Substitutions in an antibody Fv against a bacterial cupin domain

The starting design is an antibody Fv that sits on a patch of strands and loops of a bacterial (S)-ureidoglycine aminohydrolase cupin domain-containing protein. All structures and binding outcomes here are computed, and none has been measured.

Target sequence: MPVEKIVTLEQSEPVSRTSGPKPNPKSGEPFTNNVTYFDHSSGNFKAGTWDCTAGSWEHNHPKLEFCYIVEGSVKIIEEDSGVTHVYNKGDSFVVPKGTRVTWVVEEYAKKLFVSAAHLEGL

Starting design: VH: QVQLQESGPGLVAPSQSLSITCTVSGFSLTSYGVNWVRQPPGKGLEWLGMISSSGSTFYNSALKSRLSISKDNSKSQVFLKMNSLHTDDTARYYCARYESFTLDYWGQGTTLTVSS VL: DIVLTQSPASLSASVGETVTITCRASGNVIFLLAWYQQKQGKSPQLLVYYADKLADGVPSRFSGSGSGTQYSLKINSLQPDDFGSYYCQHHHNGRITFGGGTKLEIK

Predicted complex (target, then binder):
């Protein structure tokens, strides 16, 4: 029987890696690297790292996402109101499911993330 | 088919209040925000404020003590109220649709004259 | 607040010429810069958003460029219908600021 073990981000074996340019950027040519270290079998909980080069793009967040900025900075602009949030190294934030935002990376950014879904009725 | 149309009183005495209505068609106020912009005769554009699709409001800091923006989603109407009018509030008042951090469709505007 | 300074305040040019209008910001305006055209007696119309993207239906002879604090609107091969006023616009944190405008007169 498999033994469940603690997963250490950036030290344990990744579950998956994906990389590529963001489609239809608003500015620049942002290129992302996403490394998933934990992916619950339900598909409702993931943890990993993400980084991105300079650029901006619109994103409609499909899941609740916790973010912690490890390096660089990001700006998050709410599409509805234009309200701008600036997050630097050491900052953390949560983006609710269904939130339409523009991400802006001026040079480079790296974050730790957790995404979660189906939290109603816990 | 996106349209915005302003309607207001035309002429108002100083110290009175202004109420202008923006009626929209071809889009939903639950999907798009609306901004108010004015233009005094022979002068440039001055942003007054915004109401977002979710109902959040933002105002020009110099005018915010006198401004109120609200909407009625079911009537497709946005309202601008301004108190304590001065003669230098004489301008053409526009409403405009908010999209992509810009104003992509504008009404024809309505002229307000503040005069005794 | 960011102040936008447009230059020139007015200019005259002939049909077929190329003109450039500039917008200088008092602080960094990353990519949230737009341009509007206002013909005499009409409402403003969006020309450019995100500094260099053309709005739908705008002829390709219009182009926006710039970064940081310096931005430009270029109009190639001026047409008679291009005369009027041009405004730059910055967006920051839910608020909008306009430049003072540039009046373009066609000879």
């Amino acid at each position: 029987m498999p033994v469940e073990k603690i997963v250490t981000l950036e030290q344990s074996e990744p579950v998956s890696r994906t990389s590529g340019p963001k489609p239809n950027p608003k500015s620049g040519e942002p290129f992302t690297n996403n490394v998933t270290y934990f992916d619950h079998s339900s598909g409702n909980f993931k943890a990993g790292t993400w980084d991105c080069t300079a650029g901006s793009w619109e994103h409609n967040h499909p899941k609740l996402e916790f973010c912690y900025i490890v390096e660089g900075s990001v700006k998050i602009i709410e599409e509805d109101s234009g309200v701008t949030h600036v997050y630097n190294k050491g900052d953390s934030f949560v983006v609710p499911k269904g939130t339409r935002v523009t991400w802006v990376v001026e040079e480079y950014a790296k974050k730790l993330f957790v995404s979660a879904a189906h939290l109603e009725g816990l | 088919q996106v349209q915005l149309q302003e309607s207001g009183p035309g002429l108002v005495a100083p110290s009175q209040s202004l109420s202008i209505t923006c009626t929209v068609s071809g889009f939903s106020l639950t999907s798009y925000g609306v901004n108010w912009v004015r233009q005094p005769p022979g002068k440039g554009l001055e942003w007054l404020g915004m109401i977002s699709s979710s109902g959040s409001t933002f105002y020009n800091s110099a005018l915010k003590s006198r401004l109120s923006i609200s909407k009625d989603n079911s009537k497709s109407q946005v309202f601008l109220k301004m108190n304590s009018l001065h003669t230098d509030d004489t301008a053409r008042y526009y409403c405009a649709r908010y999209e992509s951090f810009t104003l992509d469709y504008w009404g024809q505007g309505t002229t307000l004259t503040v005069s005794s | 607040d960011i102040v936008l300074t447009q230059s020139p305040a007015s200019l005259s040019a002939s049909v077929g010429e190329t003109v450039t209008i500039t917008c200088r910001a008092s602080g960094n305006v990353i990519f949230l810069l737009a341009w509007y055209q206002q013909k005499q007696g009409k409402s403003p119309q969006l020309l450019v958003y995100y500094a260099d993207k053309l709005a739908d239906g705008v002829p390709s002879r219009f182009s926006g460029s710039g970064s940081g604090t310096q931005y430009s609107l270029k109009i190639n091969s001026l047409q008679p219908d291009d005369f009027g006023s041009y405004y730059c616009q910055h967006h920051h944190n839910g608020r909008i600021t306009f430049g003072g405008g540039t009046k373009l007169e066609i000879k």

Heavy-chain residues carry the prefix H:, light-chain residues L:, and target residues none. Numbering is sequential along each chain and follows no antibody scheme.

In CDR-H2, H:S52, H:S53 and H:S54 hydrogen bond to the target's D80. H:M50, H:F58 and H:Y98 gather around S81, while H:F101 lies against I77, E79, G82 and T102. L:H91 contacts G82, and L:G94 and L:N93 hydrogen bond to the backbone of G82 and T84, respectively. L:I30 meets V104, L:F31 covers K26, S27 and S56, and L:Y50 hydrogen bonds to K26. Each mutant is made from, and compared with, the parent, meaning the best design so far.

Q: What does L:H91->L do?

A: It is predicted to strengthen binding, and the mutant becomes the parent. Leucine rests against G82 as histidine did, while H:Y98 gains hydrogen bonds to the backbone of E79 and G82. Glycine offers no side chain to pair with, so a nonpolar neighbour may suit it better.

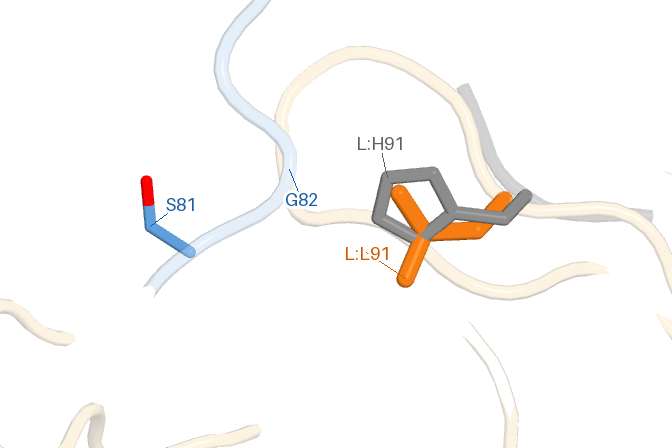
L:H91->L beside S81 and G82, with the old side chain gray, the new one orange and target residues blue. Here and below, any dashes link polar atoms that lie close in one sampled model; the discussion ignores those that don't recur across predictions.

Q: How do H:Y98->F, L:I30->L, L:H92->D and L:R95->K fare together?

A: The mutant is superior by the score, and all four are carried forward. Without its hydroxyl, H:F98 gives up the bonds to E79 and G82 but lies against D80 and S81. L:L30 makes fuller contact with K75 and E106 than isoleucine did, and neither L:D92 nor L:K95 touches the target steadily. H:S54 gains a backbone hydrogen bond to D80, while L:N93 loses one to G82. Better packing may outweigh the lost bonds, but no single substitution can be credited.

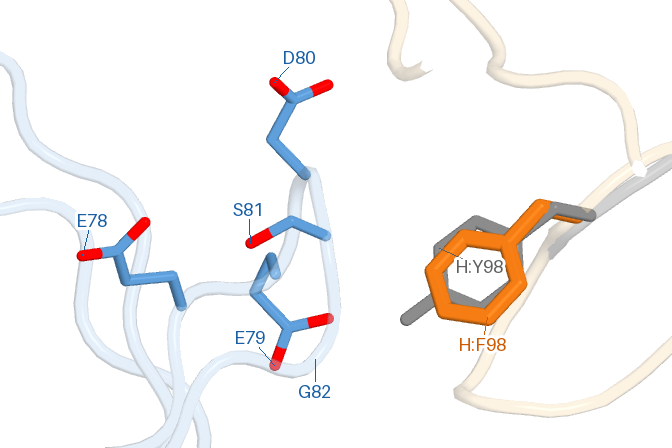
H:Y98->F with target residues E78, E79, D80, S81 and G82.

Q: What follows from H:S53->K with L:F31->N?

A: This mutant is less likely to bind, by the model. H:K53 keeps its backbone bond to D80 but loses the serine's side-chain bond and brings a positive charge near R100. L:N31 retains only S27 from the ring's contacts with K26, S27, S56 and V104. Either repulsion or lost surface could be responsible.

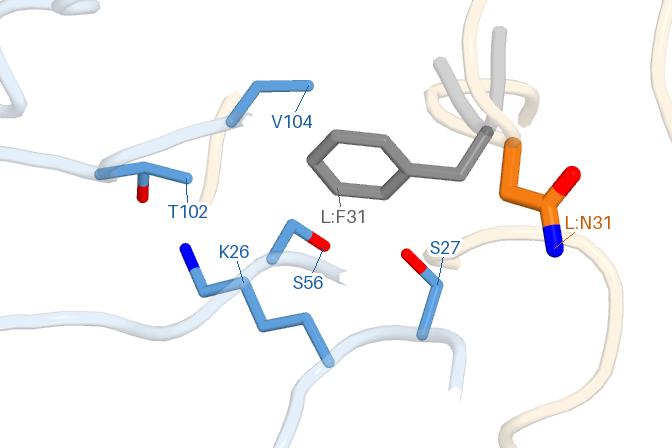
L:F31->N with target residues K26, S27, S56, T102 and V104.

Q: What is the effect of L:N93->D?

A: Predicted binding is about the same, and the parent stays. Aspartate has nearly the shape of asparagine and keeps the hydrogen bond to the T84 backbone, so the added charge seems to matter little.

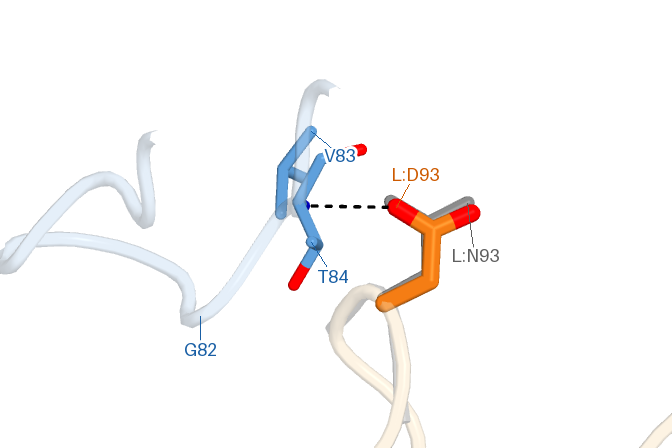
L:N93->D with target residues G82, V83 and T84.

Q: How does the design respond to L:L32->F and L:Y50->F?

A: The pair is predicted to weaken binding. L:F32 reaches I77 and V104, where leucine only grazed I77, but its neighbour L:F31 loses K26 and S56. L:F50 still touches K26 but has no hydroxyl to bond with it, and H:S54 loses its backbone bond to D80. The new hydrophobic contact apparently fails to repay these losses.

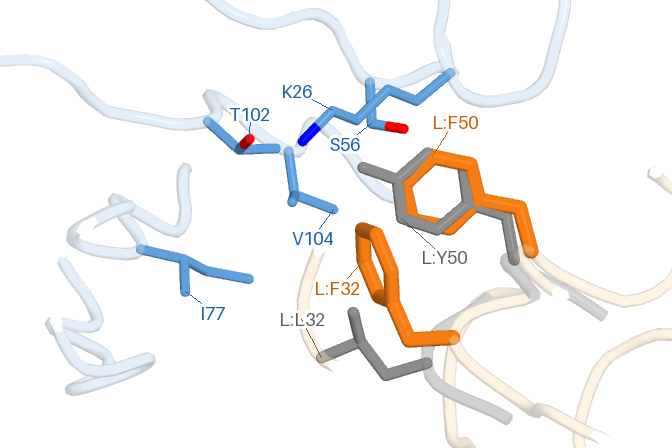
L:L32->F and L:Y50->F with target residues K26, S56, I77, T102 and V104.

Q: What comes of H:M50->H with L:V29->A?

A: By the model, this mutant is more likely to bind, and it becomes the parent. H:H50 sits against S81, which methionine only brushed in the parent; a compact polar ring may suit that small polar residue. Position L:29 makes no steady target contact before or after. H:S52 gains contact with S81, and L:F31 and L:L32 with I77. Either substitution could be behind this closer fit.

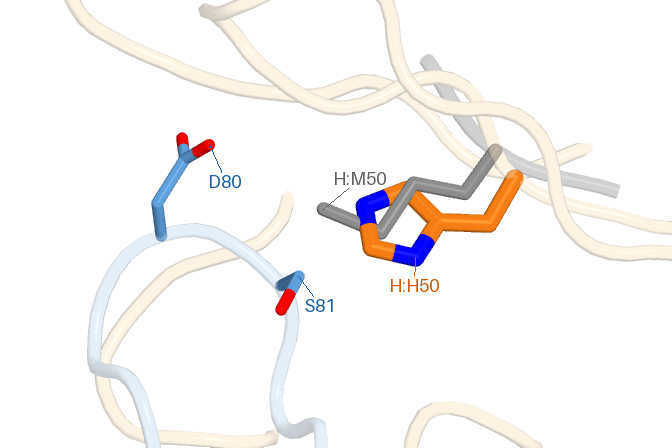
H:M50->H with target residues D80 and S81.

Q: What do H:S52->Y and L:L30->I do?

A: The result is inferior by the score. H:Y52 still touches S81, but the hydrogen bonds from H:52, H:S53 and H:S54 to D80 all disappear, suggesting that the bulky ring displaces the loop. L:I30 only skims K75, I77 and E106, whereas leucine lay against V104 and E106.

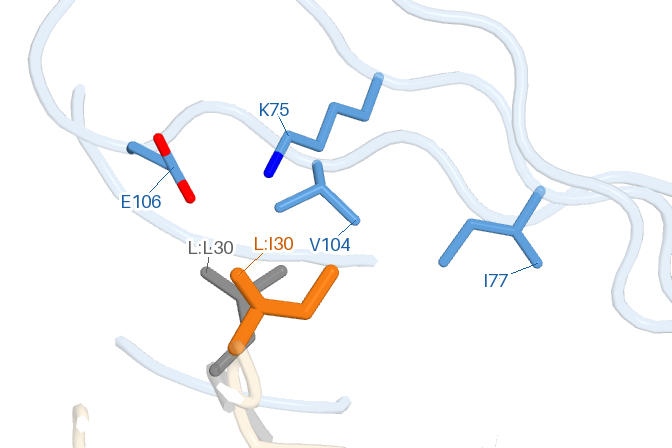
L:L30->I with target residues K75, I77, V104 and E106.

Q: How does H:S53->R fare?

A: It is predicted to weaken binding. Arginine keeps the backbone bond to D80 and replaces the serine's side-chain bond with a salt bridge. Like lysine earlier, however, it comes close to the positively charged R100, and L:F31 also loses I77. Repulsion from R100 may offset the attraction to D80.

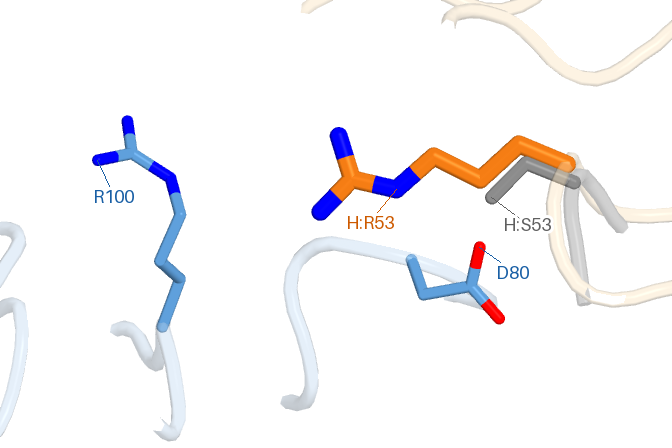
H:S53->R with target residues D80 and R100.

Q: What happens with H:H50->M, H:F98->Y, L:L91->Q and L:K95->R?

A: The mutant is inferior by the score. H:M50 keeps contact with S81, and L:R95, like the lysine, has no steady partner. H:Y98 bonds to the G82 backbone, and L:Q91 trades contact with G82 for a bond to the S81 backbone. Meanwhile L:F31 and L:L32 lose I77. The added hydrogen bonds may be worth less than the lost nonpolar contact, since buried polar groups must shed water.

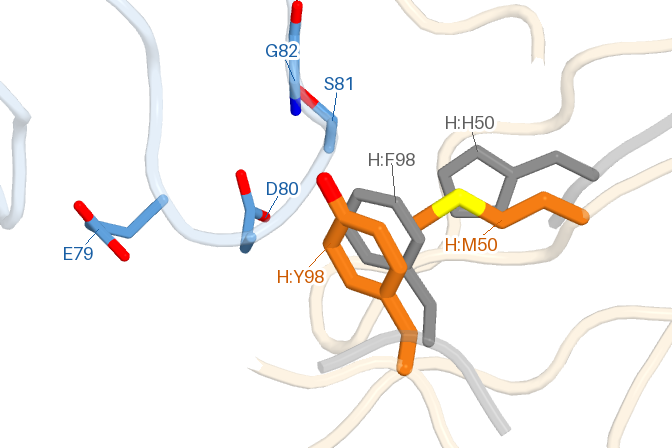
H:F98->Y and H:H50->M with target residues E79, D80, S81 and G82.

Q: What is the outcome of H:S52->R with L:L30->K?

A: The mutant is far less likely to bind, by the model, which cannot place it reliably on the target. With no new contacts to read, any reason is tentative. Arginine may be too large for the serine's place beside D80, and lysine puts a charge where leucine met the nonpolar V104, with K75 nearby.

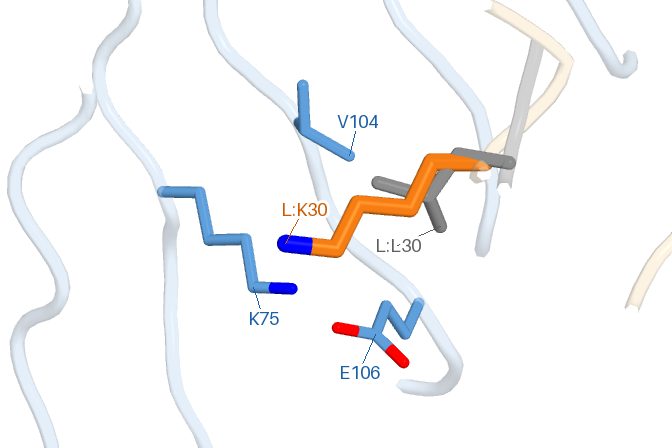
L:L30->K laid onto the parent's pose, with target residues K75, V104 and E106.

Q: What does H:F101->Y do?

A: It makes binding less likely, by the model. Tyrosine keeps the contacts with I77, E79, G82 and T102, adds E78, and hydrogen bonds to T102 and the I77 backbone. The only loss is between L:F31 and I77, so the contacts do not readily explain the result. Burying the hydroxyl may cost more than its bonds return.

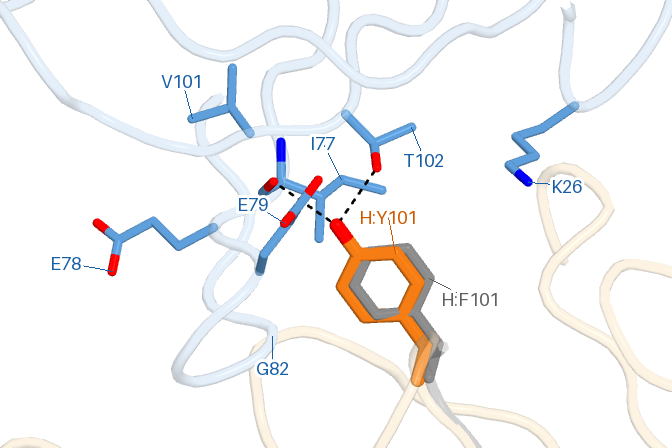
H:F101->Y with target residues K26, I77, E78, E79, G82, V101 and T102.

Q: How do H:H50->R, L:L30->K, L:Y50->E and L:L91->I fare together?

A: They are predicted to weaken binding greatly, and no dependable binding arrangement emerges. In the parent these positions meet S81, V104 and E106, K26, and G82, respectively. Glutamate could in principle pair with K26, but putting several charges into fitted contacts may be too disruptive. The individual effects cannot be separated.

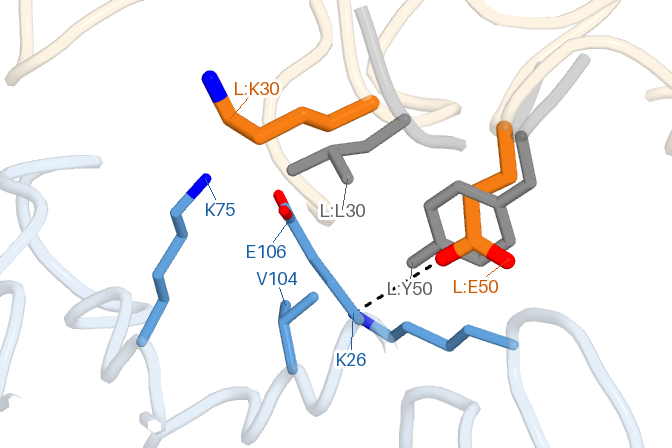
L:L30->K and L:Y50->E with target residues K26, K75, V104 and E106.

Q: What results from H:S52->N, H:F98->L, L:L91->Y and L:N93->G?

A: This mutant is far inferior by the score, and its position on the target is uncertain. The replaced residues held D80, S81, G82 and the T84 backbone. Enlarging H:52 and L:91 while removing a ring and an amide plausibly spoils the fit around that stretch.

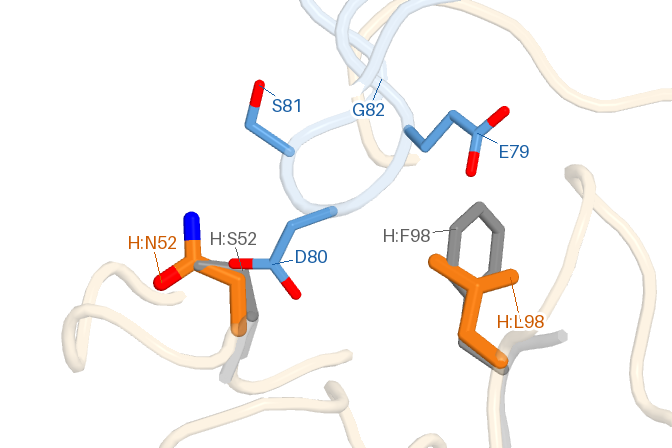
H:S52->N and H:F98->L with target residues E79, D80, S81 and G82.

Q: What about H:S52->I with L:K53->G?

A: The model rates this mutant less likely to bind. Isoleucine touches S81 but cannot hydrogen bond to D80 through its side chain, and H:S53 and H:S54 lose their bonds to D80 too, as they did with tyrosine. L:G53 gives up only a glancing contact with K26, so H:52 is the likelier cause.

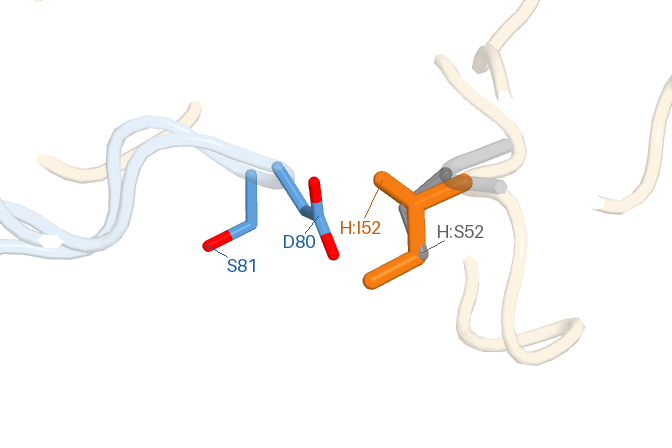
H:S52->I with target residues D80 and S81.

Q: What is the effect of L:F31->H and L:N93->L?

A: Predicted binding is much weaker, with no trustworthy model of the complex. Histidine is smaller and more polar than the phenylalanine that spanned K26, S27, S56, I77 and T102, and leucine's side chain cannot bond to the T84 backbone. Either change might loosen the light chain's hold.

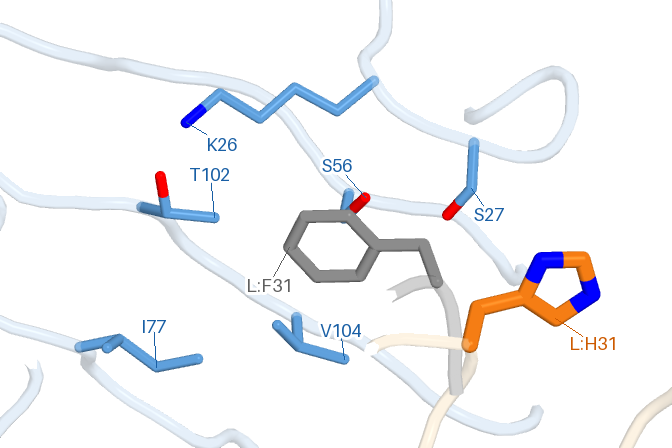
L:F31->H with target residues K26, S27, S56, I77, T102 and V104.

Q: How does the design respond to H:F58->L, L:L30->K, L:F31->W and L:N93->L?

A: It is far inferior by the score, and the model finds no convincing way to seat it. H:L58 removes the ring that lay against S81 and V83, and tryptophan may overfill the space at L:31. L:K30 again puts a charge by V104, and L:L93 again lacks a polar group for T84. No one substitution can be blamed.

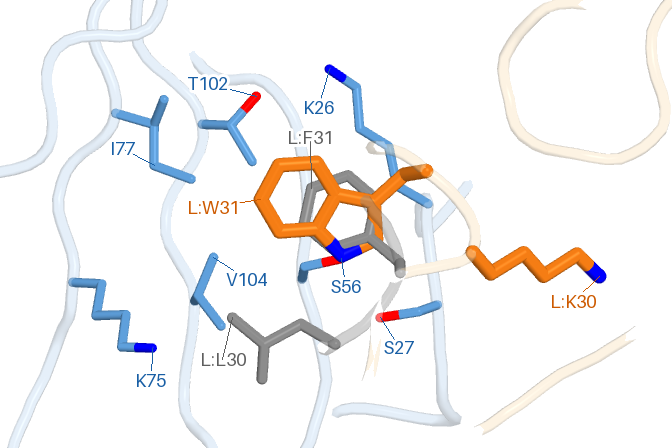
L:F31->W and L:L30->K with target residues K26, S27, S56, K75, I77, T102 and V104.

The best design overall is the parent formed by H:M50->H and L:V29->A, which also carries L:H91->L, H:Y98->F, L:I30->L, L:H92->D and L:R95->K. It is far superior to the starting design by the score, and its interface is predicted with confidence.

Final design: VH: QVQLQESGPGLVAPSQSLSITCTVSGFSLTSYGVNWVRQPPGKGLEWLGHISSSGSTFYNSALKSRLSISKDNSKSQVFLKMNSLHTDDTARYYCARFESFTLDYWGQGTTLTVSS VL: DIVLTQSPASLSASVGETVTITCRASGNALFLLAWYQQKQGKSPQLLVYYADKLADGVPSRFSGSGSGTQYSLKINSLQPDDFGSYYCQHLDNGKITFGGGTKLEIK

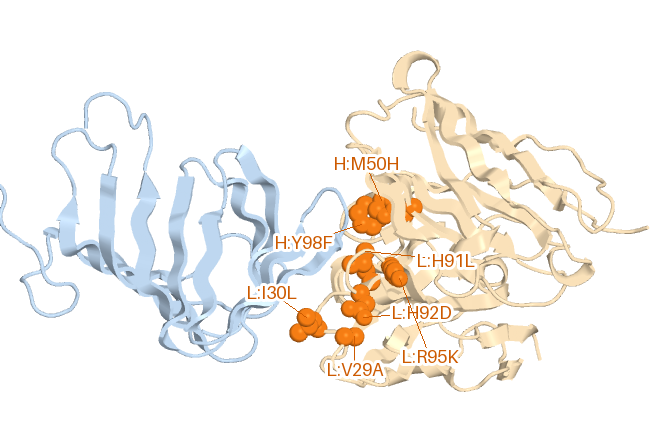
The whole final complex, with the target pale blue, the binder pale orange and side chains that differ from the start as orange spheres.

For this target, the predictions favor small hydroxyl side chains at H:52, H:53 and H:54 to hold D80, with H:H50, H:F58 and H:F98 around S81. They favor nonpolar residues against G82 and the strand surface of I77, T102 and V104: phenylalanine at H:101 and L:31, and leucine at L:30, L:32 and L:91. Polar partners suit the margins, with L:Y50 for K26, L:N28 for E106, and asparagine or aspartate at L:93 for the T84 backbone.

The predictions disfavor a positive charge at H:53, near R100, and an added hydroxyl at H:101. Larger residues at H:52, lysine at L:30 and replacements for L:F31 also look best avoided, though these appear only alongside other substitutions. Extra hydrogen bonds or a salt bridge do not by themselves improve predicted binding, and the best-scoring design keeps both the serine grip on D80 and the nonpolar cover over I77.